The binder covered a patch of loops on its target, a Muskelin N-terminal domain-containing protein from Bilateria. This surface mixed hydrophobic side chains, including valine, proline, tryptophan and phenylalanine, with serines, tyrosines and charges of both signs.

Target sequence: WHLGGSDYSAESRALSYTVYKWSSYSSTYLPENILVDKPNDQSSRWSSESNYPPQFLILKLERPAIVQNITYGKYEKTHVCNLKKFKVFGGMSEENMTELLSSGLKNDFNKETFTLKHKIDEQMFPCRFIKIVPLMSWGPSFNFSIWYIELHGVEDPDVVQPCLNWYSKVSLF

The starting design, a helical minibinder of 71 residues: MEKIEHELTPEQQRLLQQAMARMSGEQAQAFIRFLNSLSREDVDLIFATIADDIDFFVEEFLKMLRNQARR

Each step made one substitution in the running best. All the structures and outcomes here were computed, with a prediction rather than an assay deciding each comparison.

## Step 1: F61Y

Phe61, in the binder's fourth helix, only grazed the target's Phe142. In the prediction, the F61Y variant looked like a worse binder than the starting design. Tyrosine grazed the same ring, but two contacts disappeared elsewhere: binder Leu45 with target His79, and binder Phe56 with target Cys81. The added hydroxyl may have unsettled the fit indirectly.

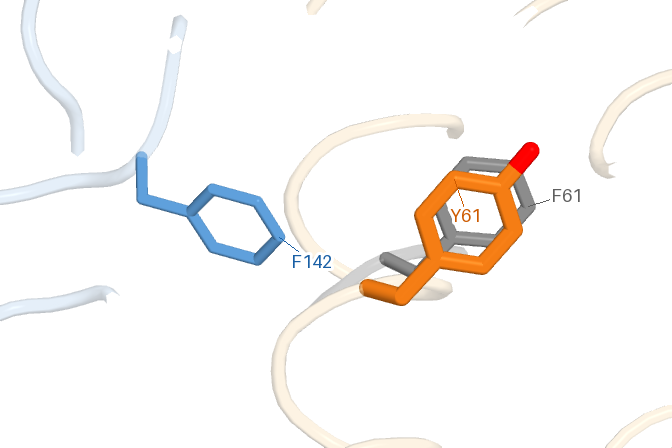
F61Y beside target Phe142, with the old side chain in gray, the new one in orange and the target in blue. In every panel, a dashed line is a polar contact in that particular model; the text goes by what most predictions agree on, which may be fewer bonds.

## Step 2: K63R

The binder's Lys63, also in helix 4, hydrogen-bonded to target Ser26 and lay against target Glu49, forming a salt bridge. With K63R applied, binding was predicted to weaken. Arginine preserved the salt bridge but lost the hydrogen bond, suggesting that positive charge was only part of what lysine supplied.

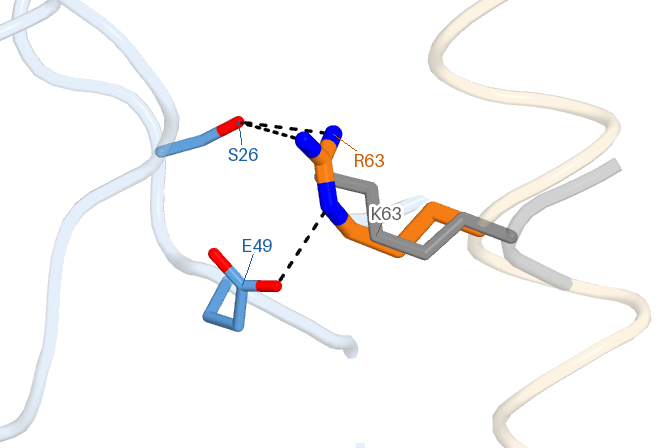
K63R with target Ser26 and Glu49.

## Step 3: E60V

On the same helix, Glu60 hydrogen-bonded to the target's Ser26 and leaned on its Phe142. Adding E60V was expected to leave binding about the same, so it was not kept. Valine touched target Phe142 and Asn143, while both this position and binder Lys63 lost their bonds to Ser26. The new packing may have offset those losses.

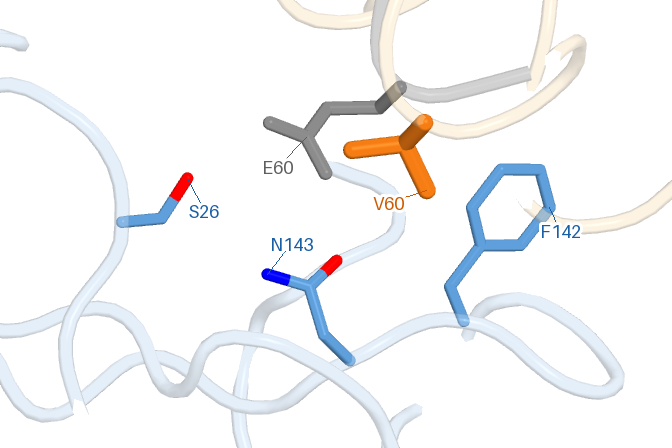
E60V with target Ser26, Phe142 and Asn143.

## Step 4: L38F

Leu38, in a binder loop, rested against target Pro140. In the L38F variant, modelled recognition of the target was poorer. Phenylalanine met the same proline and found no new partner, while binder Glu60 lost its contact with target Phe142. The bulkier ring possibly nudged the binder out of position.

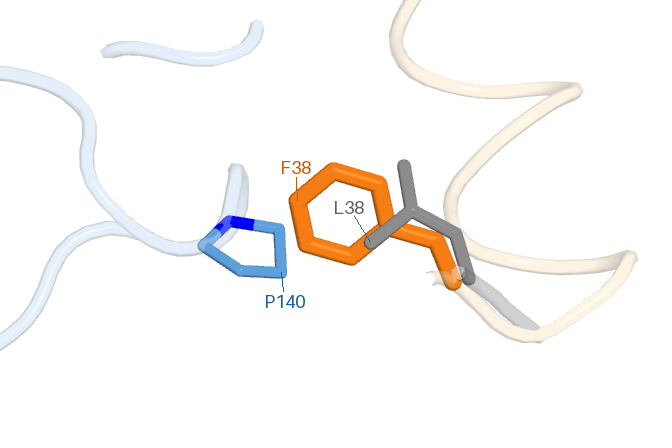
L38F next to target Pro140.

## Step 5: K63Q

K63Q put a neutral amide in place of the binder lysine that linked target Ser26 and Glu49. The variant was predicted to underperform the running best. Glutamine only brushed Glu49, making neither the salt bridge nor the hydrogen bond. Contacts shifted elsewhere too, including a new salt bridge from binder Glu60 to target Arg45, but apparently did not make up the loss.

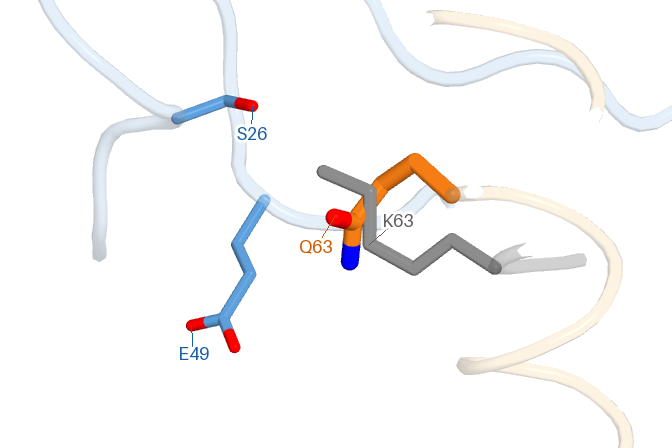
K63Q with target Ser26 and Glu49.

## Step 6: K63Y

K63Y exchanged that same lysine, the partner of target Ser26 and Glu49, for an aromatic residue. The computed result looked like a worse binder than the running best. Tyrosine lay against Glu49 and hydrogen-bonded to it, but this neutral bond was probably a poor trade for the charge pair and the link to Ser26.

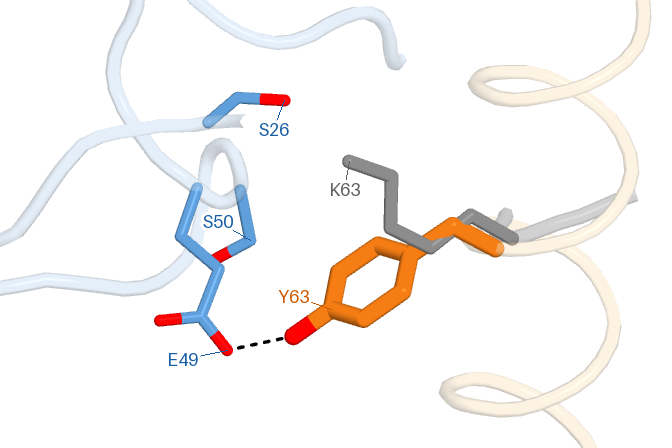
K63Y with target Ser26, Glu49 and Ser50.

## Step 7: F57N

Phe57, in the binder's helix 4, sat against target Phe142. With F57N, the hold on the target was expected to weaken. Asparagine left Phe142 and only skimmed target His79. Next door, binder Phe56 traded target His79 and Cys81 for Gln42, and binder Glu60 lost its bond to target Ser26. A polar amide seemed ill suited to this hydrophobic spot.

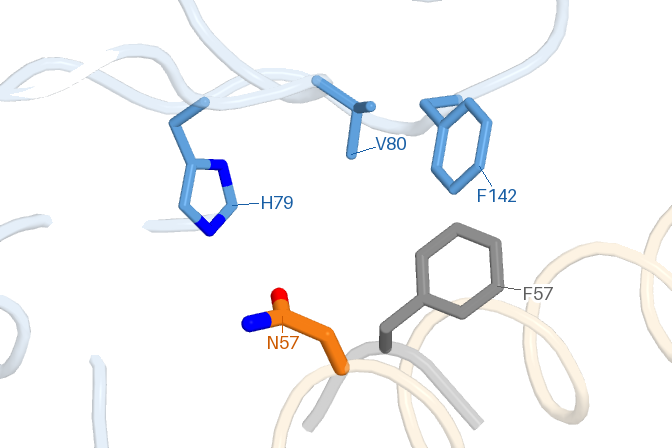
F57N with target His79, Val80 and Phe142.

## Step 8: E60I

E60I replaced the binder glutamate that touched target Ser26 and Phe142 with a branched hydrocarbon. Predicted binding was about the same, and the starting design remained the running best. Isoleucine held on to Phe142, binder Asp52 gained a backbone hydrogen bond with target Gln42, and the Ser26 bonds vanished again. As with valine, nonpolar packing appeared to be an adequate replacement.

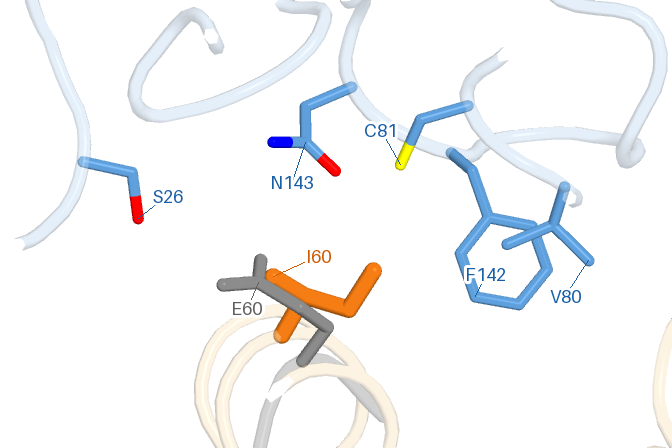
E60I among target Ser26, Val80, Cys81, Phe142 and Asn143.

## Step 9: L45Y

Leu45, in the binder's third helix, nestled among target Thr78, His79, Val80 and Trp138. The L45Y variant was predicted to recognize the target less well. Tyrosine retained all those partners and added a hydrogen bond to target Asn107, so the contacts did not explain the result.

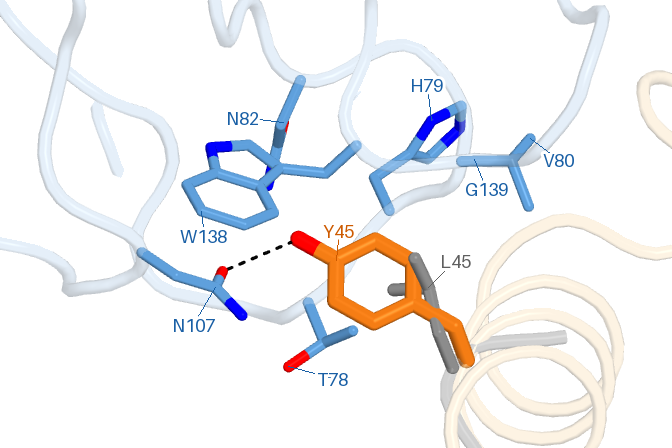
L45Y among target Thr78, His79, Val80, Asn82, Asn107, Trp138 and Gly139.

## Step 10: F57V

F57V replaced binder Phe57, whose ring met target Phe142, with a smaller hydrophobic residue. The variant outperformed the running best in the prediction and took its place. Valine still reached Phe142. Binder Ile46 now met target Val80 and Phe142, and binder Arg71 met target Tyr52, though binder Leu45 let go of target His79. A smaller side chain may have let the helices settle better, provided that it stayed nonpolar, which asparagine had not.

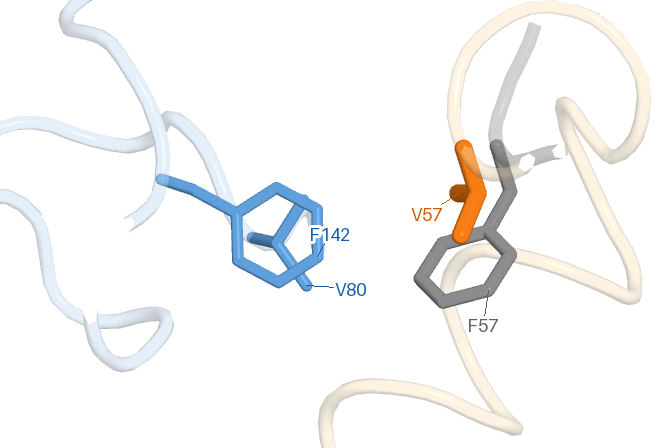
F57V with target Val80 and Phe142.

## Step 11: T49L

In helix 3 of the binder, now carrying F57V, Thr49 touched target His79 and Val80 and hydrogen-bonded to the Val80 backbone. The modelled T49L variant looked like a far worse binder than the running best. It could not be placed reliably on the target, so its contacts were unknown. Leucine is larger and has no hydroxyl, so crowding and loss of the hydrogen bond were both plausible causes.

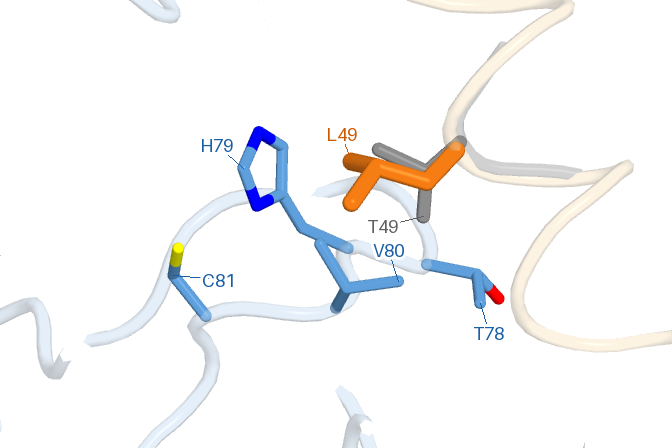
T49L laid onto the earlier design's pose, with target Thr78, His79, Val80 and Cys81.

## Step 12: K63N

In the running best, binder Lys63 hydrogen-bonded to the backbone of target Glu49, alongside its salt bridge there and its bond to target Ser26. Applying K63N was predicted to weaken binding. Asparagine made only a glancing contact with Glu49. Like glutamine, it probably lacked the reach and charge to do lysine's work.

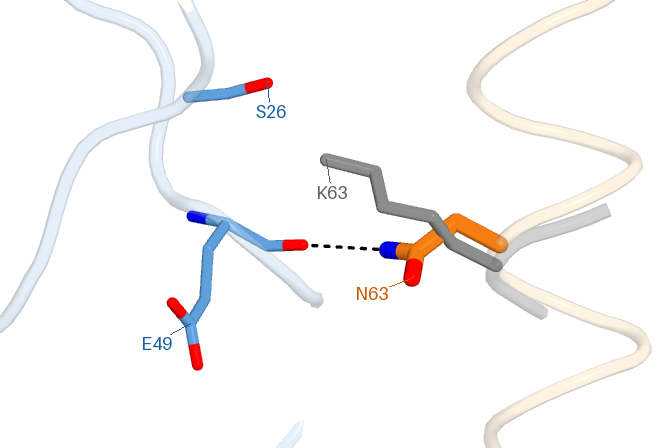
K63N with target Ser26 and Glu49.

## Step 13: F56D

Phe56, in the binder's helix 4, lay against target Tyr29, His79 and Cys81. Adding F56D made predicted binding far tighter, and it joined F57V in the running best. Aspartate hydrogen-bonded to Tyr29 and His79 and formed a salt bridge with target Arg45.

Its neighbours adjusted too. Binder Glu60 gained a salt bridge to Arg45 and contact with Cys81, while binder Asp53 gave up its own bridge to Arg45, and binder Leu45 and Ile46 drew away from target Val80. The phenyl ring had likely been covering polar groups that a carboxylate could satisfy better.

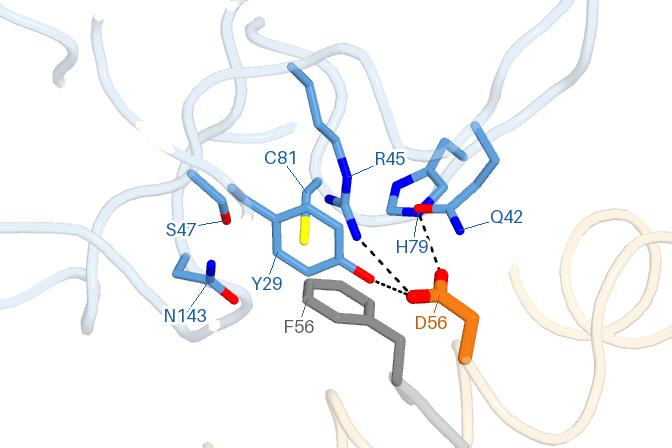
F56D among target Tyr29, Gln42, Arg45, Ser47, His79, Cys81 and Asn143.

## Step 14: K63R

With Asp56 and Val57 in the binder, its Lys63 retained only the hydrogen bond to target Ser26. In this K63R variant, computed recognition of the target was better, and the substitution was carried forward. Arginine lay against target Ser26 and Glu49 and restored the Glu49 salt bridge, while binder Glu60 gained a hydrogen bond to target Asn143.

Context probably explained the reversal from step 2. There, arginine had merely duplicated a salt bridge that lysine already made, at the cost of a hydrogen bond. Here, its longer reach supplied a bridge that was missing.

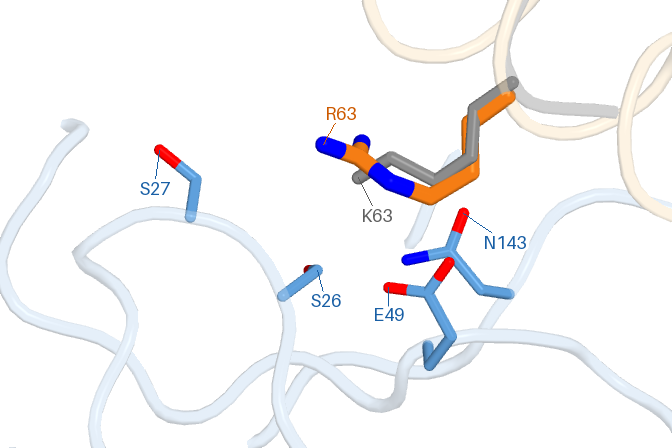
K63R with target Ser26, Ser27, Glu49 and Asn143.

## Step 15: R70Q

Arg70, at the end of the binder's helix 4, also formed a salt bridge with target Glu49. With R70Q, the binder was predicted to perform much like the running best, which stayed unchanged. Glutamine found no lasting contact with the target. The lost bridge may have been dispensable because binder Arg63 already paired with Glu49.

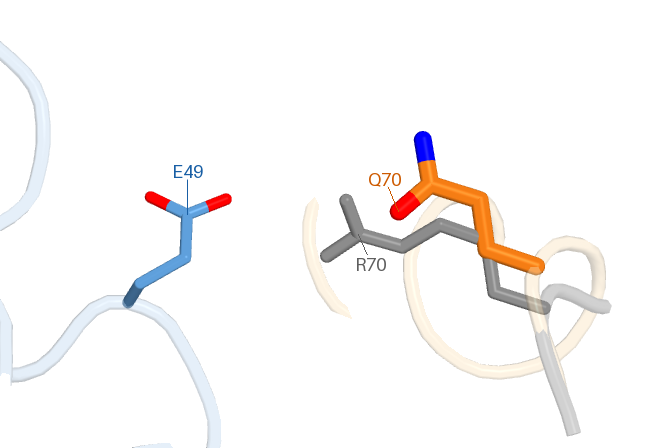
R70Q with target Glu49.

## Step 16: E59F

Glu59, in the binder's helix 4, only brushed target Ser27 and Tyr29. In the prediction, the E59F variant looked like a far worse binder than the running best. Phenylalanine brushed the same residues, and binder Arg63 even gained a hydrogen bond to target Ser26, leaving the large drop unexplained by contacts.

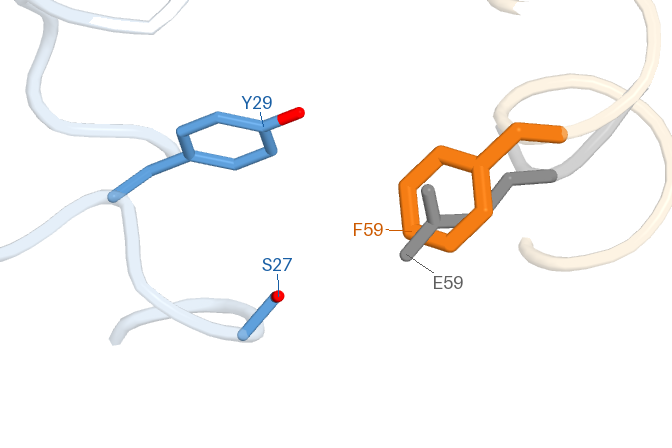
E59F with target Ser27 and Tyr29.

## What the target wants from a binder

The best design overall carried F56D, F57V and K63R. It was predicted to bind far better than the start, with a confidently modelled interface.

Final sequence: MEKIEHELTPEQQRLLQQAMARMSGEQAQAFIRFLNSLSREDVDLIFATIADDIDDVVEEFLRMLRNQARR

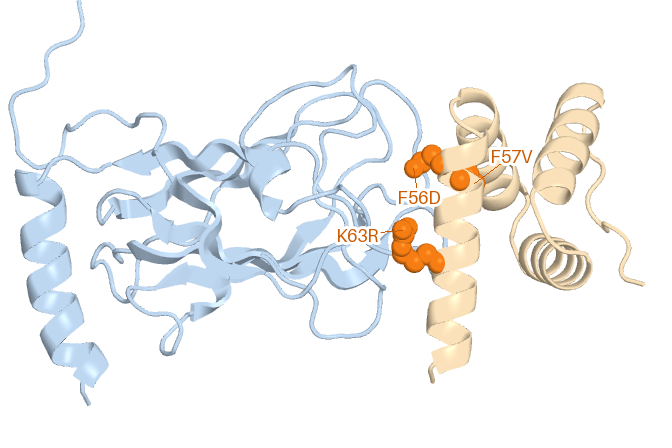
The whole final complex, with the target in pale blue, the binder in pale orange and the side chains changed by F56D, F57V and K63R as orange spheres.

The predictions favored a binder whose fourth helix matched the target's charges. The largest gain came from aspartate at binder position 56, facing target Tyr29, Arg45 and His79. Binder position 63 did best with a long, positive side chain that reached target Glu49, lysine or arginine depending on its neighbours. Every neutral replacement tried there fared worse.

Around target Phe142, the predictions favored hydrophobic contact: a compact valine at binder position 57, alongside binder Phe34 and Met64, which were never varied. They also favored keeping the binder's Leu38 against target Pro140, and its Leu45 and Thr49 along the target loop from Thr78 to Val80. Binder position 60 tolerated valine or isoleucine, though both were tried before Glu60 gained its later polar partners, and position 70 tolerated glutamine.

The changes to avoid in the binder, by these predictions, were asparagine at 57, bulkier aromatic residues at 38, 45 and 61, and above all leucine at 49 or phenylalanine at 59.